# Mutating a minibinder against a CoA pyrophosphatase

The target was CoA pyrophosphatase from Bradymonadales.

Target sequence: MSWALSPERVRQKLQALSWEPQVNFERVPGLEGRQLRQAAVLAPLTQVGGELHLVFTERPSTMREHSGEVAFPGGRRDPEDRRLRDTALREAHEEIGLMPEDVRLYGSLVRMPTISGYEVTTFVGEFAHPYELNPNPGEIEEMFLVPLAHLADPACQRVEQRSWDGVAYDLHFYDVAGHTIWGATGYMVSVLLDFLAGRPLDQGRWTRE

Starting binder: MLERFFREMRRLAEENGMDINDNDDYEALQAMAFRHAAETMPDEEFREYRAFLYEILGILGMLFVSERLKEEMSKRR

Here is the predicted structure of the unmutated complex.
Amino acid sequence: MSWALSPERVRQKLQALSWEPQVNFERVPGLEGRQLRQAAVLAPLTQVGGELHLVFTERPSTMREHSGEVAFPGGRRDPEDRRLRDTALREAHEEIGLMPEDVRLYGSLVRMPTISGYEVTTFVGEFAHPYELNPNPGEIEEMFLVPLAHLADPACQRVEQRSWDGVAYDLHFYDVAGHTIWGATGYMVSVLLDFLAGRPLDQGRWTRE
Amino acid sequence: MLERFFREMRRLAEENGMDINDNDDYEALQAMAFRHAAETMPDEEFREYRAFLYEILGILGMLFVSERLKEEMSKRR
């Protein structure tokens, strides 16, 4: 199905987001029973022309034969953060110069564990365009915007299946703007698109074969 | 391979008197396990192991991988 949602309709749907999504830890090998530290990212939306766009960052490369990860702004919860959503806002300010008071938060999209020992919550928020974002060159290699309609276009989408240690999962890839969005961020985008389309959310990304 | 990674972390924790449930030790043990693999595995096996870990770390979010582990993964074998 092609993308047909107006910005106003997208905003209406986003108002139904939960603030405490569930996560299923028993299917990630090696994390059973471990208490995970909290982390958060912000998926920032802004309306450019007639379309809502998501803001992505590319981090500097950390491995010699790989480009940097495409991710939403975010980081680890600090003791000073009263709520986990405050982590997402603080990190977005530090990384791309988006002031917390300029963001309308809608809610949380998904909460997922990492083998790094973190539980990452994805918040969705919106800010007004035009806005003077200020990517931190020490943390951000590139920042780019992608229309939601483009991400929803099957022409940029690839789904590849993997299986490790008897656990099967899907990898979601989005080839846009000269970047490949994949991994955790690709998953987060897939969940956002499913939510906006009214499709059932996949609660068990990791399944036994 | 993921179970192998965690099993090696537990072995190193025992050998070095570290606590895998402590957050700082957990991060150090991940880097130590990767370095041990780099030092002991045959070249082809290590290449596959490294590629696997990179993919699973990306699936779960490279943004939250410790600097110690990132540094070890960036080294030439």

Every structure and binding outcome described here was computed rather than measured.

## N21→K + G58→M

In the starting binder, the first parent, N21 grazed target R34, and G58 made a backbone hydrogen bond with target A184. Predicted affinity was about the same after mutation, so the parent stayed. K21 remained peripheral, while M58 kept the bond and reached target E69 and W182, apparently adding little.

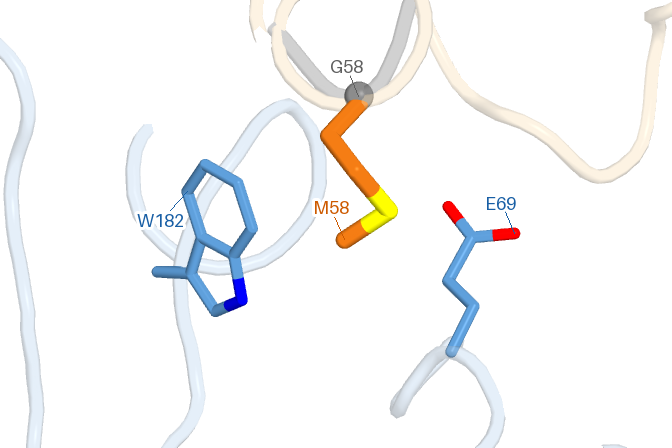
G58→M beside target E69 and W182, with the old side chain gray, the new one orange and target residues blue. Dashes in these pictures mark polar contacts in a single prediction; the text counts only contacts that most of the models share.

## F6→Q + Y54→K + L57→G + S74→Y

Binder F6 lay against target G30 and I115, Y54 against M63, H66 and W182, and L57 against I115; S74 skimmed T62. Recognition was predicted to deteriorate sharply. No reliable binding arrangement emerged, perhaps because three hydrophobic contacts were disrupted together.

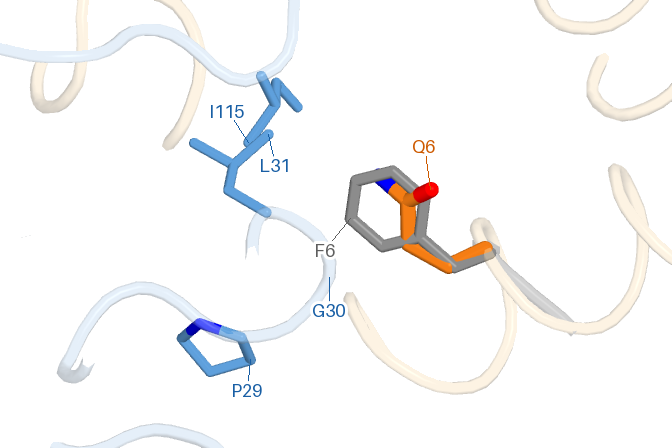
F6→Q overlaid on the parent's pose, near target G30 and I115.

## E3→R + F6→S + S66→Q + M73→E

Binder E3 hydrogen-bonded through its backbone to target D165, F6 covered G30 and I115, and S66 and M73 brushed R76 and M63, respectively. The mutations amounted to a large predicted loss for binding. The binder's placement became uncertain, with removal of the F6 ring one possible cause.

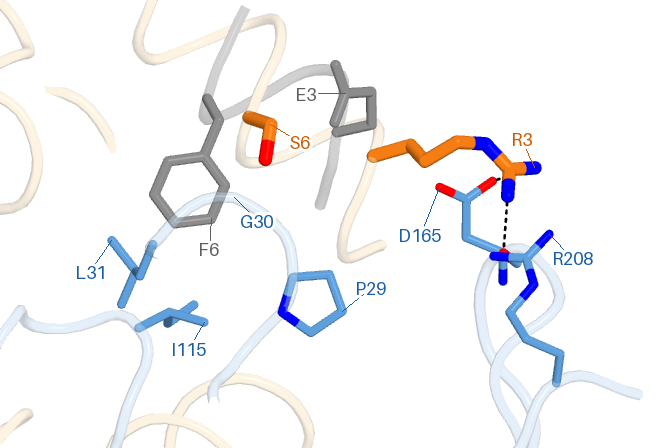
F6→S + E3→R near target G30, I115 and D165.

## E3→K + Q30→K + G58→K + L63→R

Binder E3, Q30 and G58 formed hydrogen bonds to target D165, I115 and A184, respectively; L63 touched R59 and G74. With these mutations, the modelled grip was far worse. No dependable pose was found, and four new positive charges may have suited this arginine-rich surface poorly.

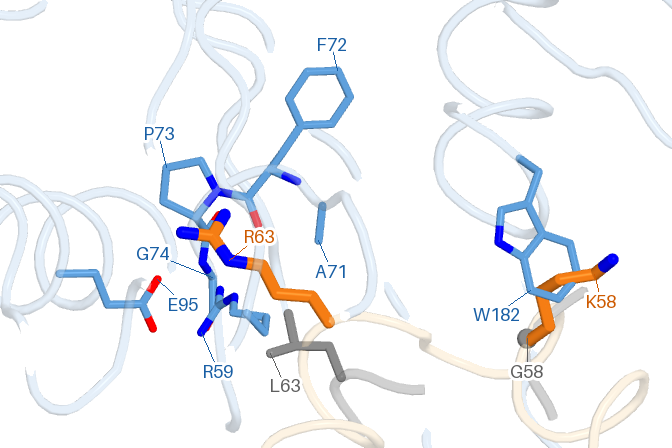
L63→R + G58→K overlaid on the parent's pose, near target R59, E95 and W182.

## G58→M + L60→Q

Binder G58 bonded to target A184, and L60 rested against T114, I115 and W206. The modelled complex appeared about as stable as the parent, which was retained. M58 again reached E69 and W182. Q60 gave up W206 but bonded to the I115 backbone, while binder F64 lost its bond to target S116, suggesting an even trade.

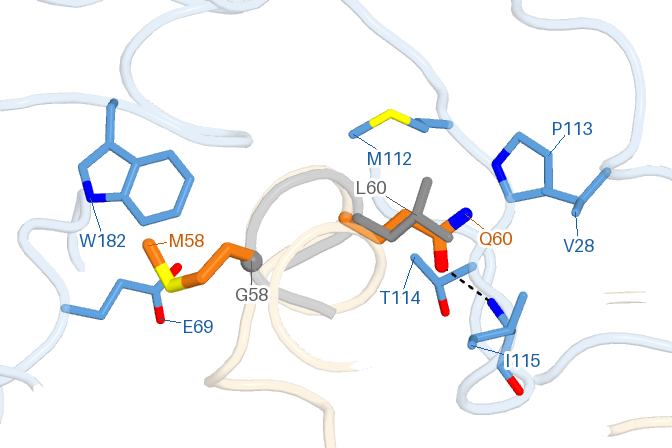
L60→Q + G58→M near target T114, I115, E69 and W182.

## N23→E + Y54→I

Binder N23 touched target R37, and Y54 spanned M63, H66 and W182. The predicted direction of binding was downward. The pose was unresolved, although isoleucine may have been a poor substitute for a broad aromatic ring.

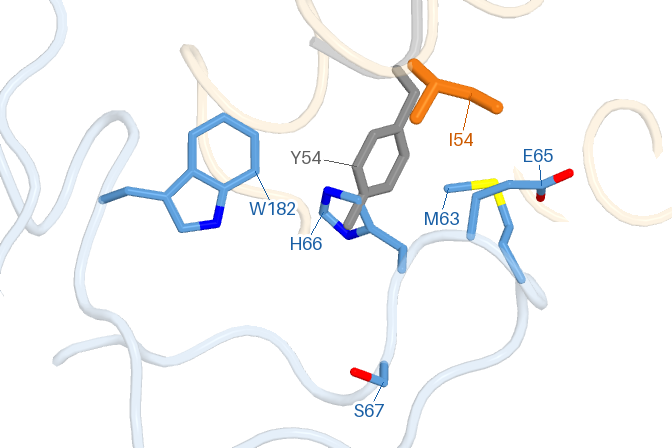
Y54→I near target M63, H66 and W182.

## L2→I + F6→H + L60→Q + L63→F

Binder L2, F6 and L60 surrounded target I115, while L63 met R59 and G74. The variant's predicted affinity was lower than the parent's. I2 reached target W164, H6 and Q60 bonded to the target backbone, and F63 lay against R59 and G75. However, binder G58 lost its A184 bond and F64 its V41 contact, possibly because the bulky F63 shifted its neighbors.

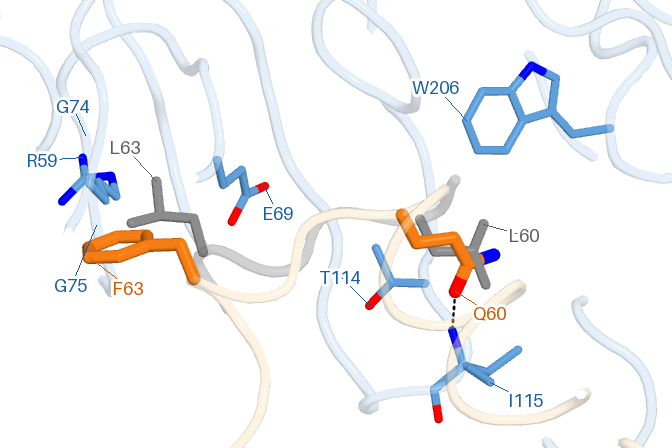
L60→Q + L63→F near target T114, I115, R59 and G75.

## F6→E + Y26→R

Both binder rings engaged target I115, F6 by packing and Y26 by a hydrogen bond to its backbone; Y26 also touched R34 and S116. Recognition was expected to deteriorate greatly. No credible pose remained. Charges probably made poor replacements for these rings, particularly an arginine beside target R34.

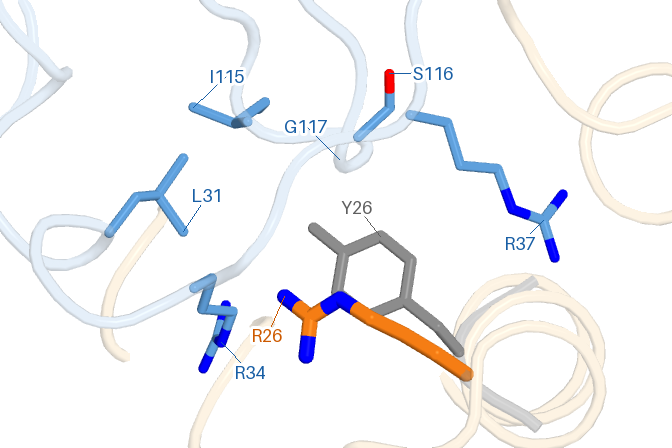
Y26→R near target R34, I115 and S116.

## A51→E + I56→V + G58→M + L63→Q

Binder A51 had no steady partner, I56 touched target W164 and W206, G58 bonded to A184, and L63 met R59 and G74. The set was a predicted gain for binding and became the parent. E51 hydrogen-bonded to target H66, and Q63 to the G74 backbone. V56 retained only W164, and M58 added its familiar contacts. Since M58 had seemed neutral earlier, the new polar bonds were plausible contributors.

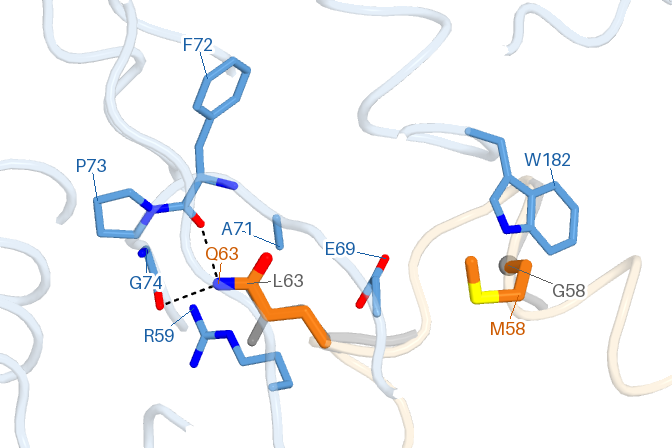
L63→Q + G58→M near target R59, E69, G74 and W182.

## R50→F + R77→M

Binder R50 touched target M63 and formed a salt bridge with E65; R77 had no lasting contact. The mutated binder was predicted to grip less well. F50 kept M63 and M77 reached E65, but neither could replace the charge pair, which probably explained the decline.

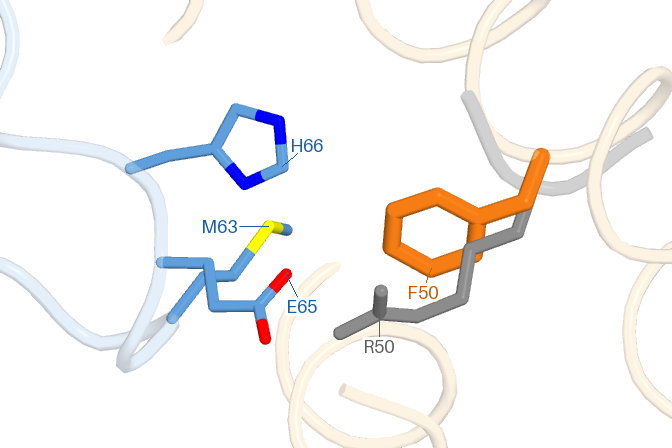
R50→F near target M63 and E65.

## Y54→H + Q63→R

Binder Y54 covered target M63, H66 and W182, while Q63 lay against R59 and bonded to E69 and G74. The modelled complex appeared less stable than the parent. H54 kept the same partners with a smaller ring. R63 gained a salt bridge to target E95 but sat close to R59, where repulsion may have outweighed it.

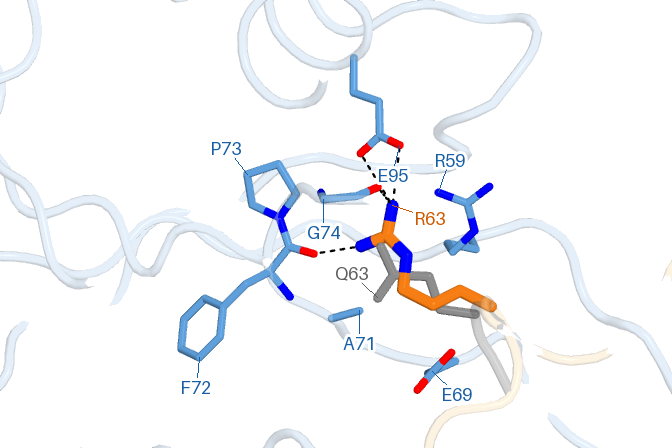
Q63→R near target R59, G74 and E95.

## M1→F + N21→Y + E51→N + Q63→E

Binder M1, E51 and Q63 hydrogen-bonded to target D165, H66 and G74, respectively; N21 grazed R34. Predicted binding moved steeply downward. All three bonds disappeared, and Y21 made only glancing contacts. E63 paired with target R59 but approached E95, suggesting that either charge here met a repelling neighbor.

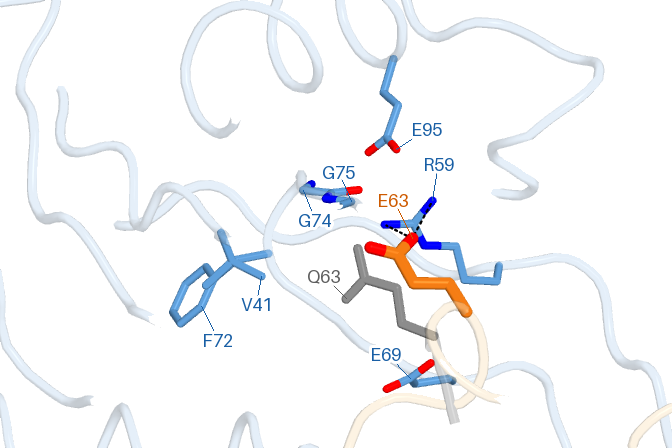
Q63→E near target R59 and E95.

## I59→N + Q63→H

Binder I59 nestled against target W164, Y169 and L171, and Q63 bonded to the G74 backbone. Computed affinity fell below the parent's. N59 lost Y169 and L171, while H63 exchanged the G74 bond for one to E69. Either change could have been responsible.

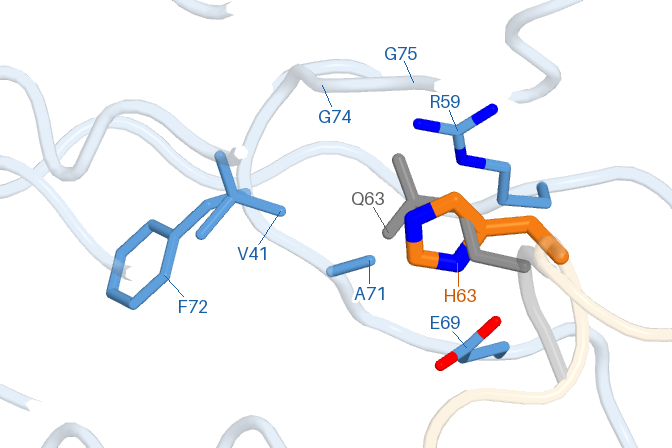
Q63→H near target R59, E69 and G74.

## Q63→N + M73→F

Binder Q63 engaged target R59, E69 and G74, and M73 touched target M63. Recognition was predicted to worsen. F73 added T62, but N63 lost the hydrogen bonds and only skimmed R59, A71 and F72. Asparagine, one carbon shorter than glutamine, probably lacked the reach.

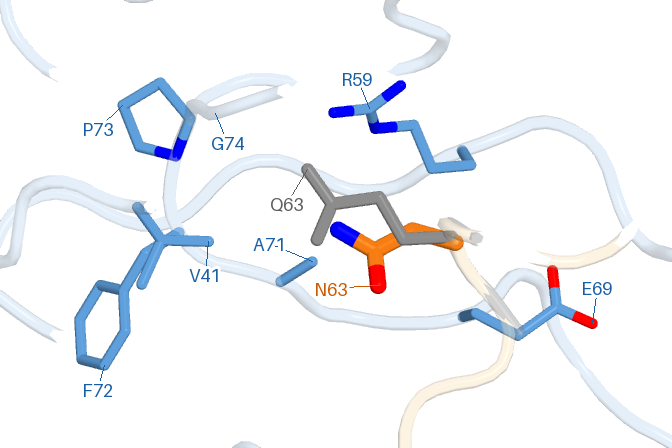
Q63→N near target R59, A71 and F72.

## I59→S + M73→L

Binder I59 contacted target W164, Y169 and L171, and M73 contacted M63. This pair was a predicted gain and became the parent. S59 kept W164 and its backbone bond to A184, adding another to R205. L73 spanned T62 and M63, and binder Q63 traded its G74 bond for one to R59. Like N59, S59 lost Y169 and L171, so those contacts seemed dispensable.

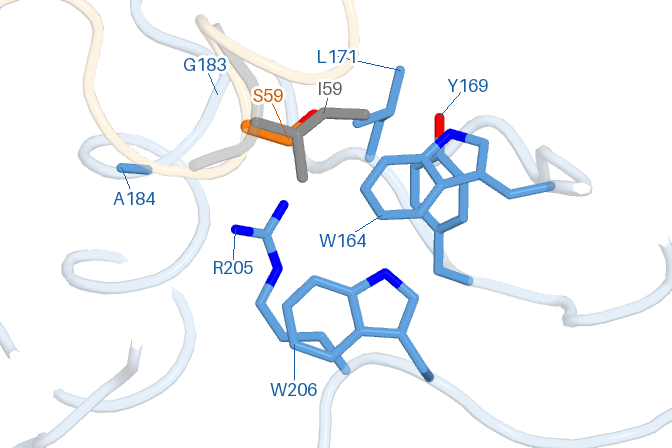
I59→S near target W164, A184 and R205.

## R50→Q + E55→D

Binder R50 formed a salt bridge with target E65, and E55 formed one with R162 while lying against R162 and L171. The predicted grip weakened. Q50 lost its bridge, and the shorter D55 kept its own but lost the packing. Both losses may have mattered.

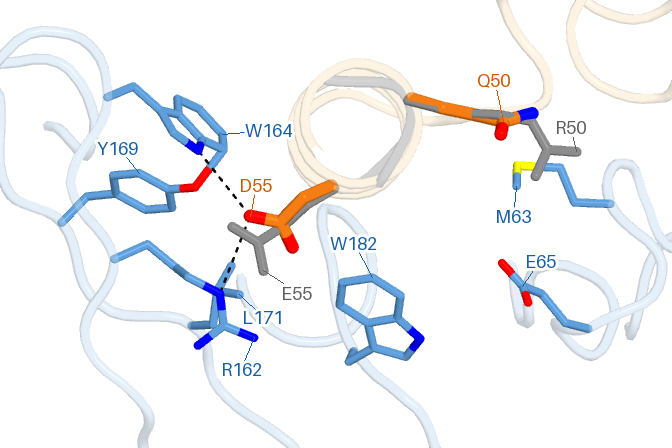
E55→D + R50→Q near target R162, L171 and E65.

## E3→K + L60→Q

Binder E3 bonded through its backbone to target D165 despite their like charges, and L60 touched V28, T114 and I115. The modelled complex appeared more stable than the parent, and both mutations were kept. K3 lay against D165, Q60 bonded to the I115 backbone, and binder E55 gained a bond to target W164. Because Q60 had earlier appeared in a neutral design, relief of repulsion was an attractive explanation, though neither mutation was tested alone.

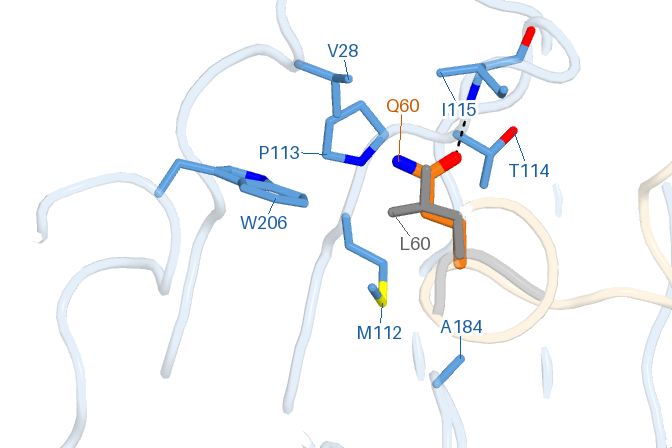
L60→Q near target V28, T114 and I115.

## The resulting binder

The best design carried E3→K + A51→E + I56→V + G58→M + I59→S + L60→Q + L63→Q + M73→L. It was predicted to bind far better than the starting binder, with a confidently modelled interface.

Final sequence: MLKRFFREMRRLAEENGMDINDNDDYEALQAMAFRHAAETMPDEEFREYREFLYEVLMSQGMQFVSERLKEELSKRR

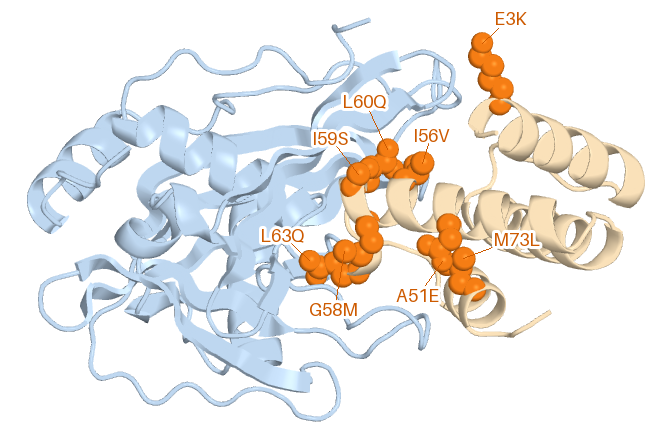
The final complex, with the target pale blue, the binder pale orange and the mutated side chains as orange spheres.

## What the predictions favored

Mutations always came in groups, so individual preferences were inferences. The predictions favored aromatic binder residues F6 and Y26 around target I115, and Y54 against M63, H66 and W182. Binder F64, never varied, provided hydrophobic packing against target A39, V41 and V120.

Favored polar pairings placed binder R50 with target E65, E51 with H66, the long E55 with R162, K3 beside D165, and Q30 and Q60 at the I115 backbone. Binder positions 58 and 59 held target A184 through their backbones, with a small serine sufficing at 59. At binder position 63, between target R59 and E95, the long, neutral glutamine fared best.

The predictions argued against replacing the aromatic anchors, removing the positive charge at binder position 50, or giving position 63 a charge, a ring or a shorter amide.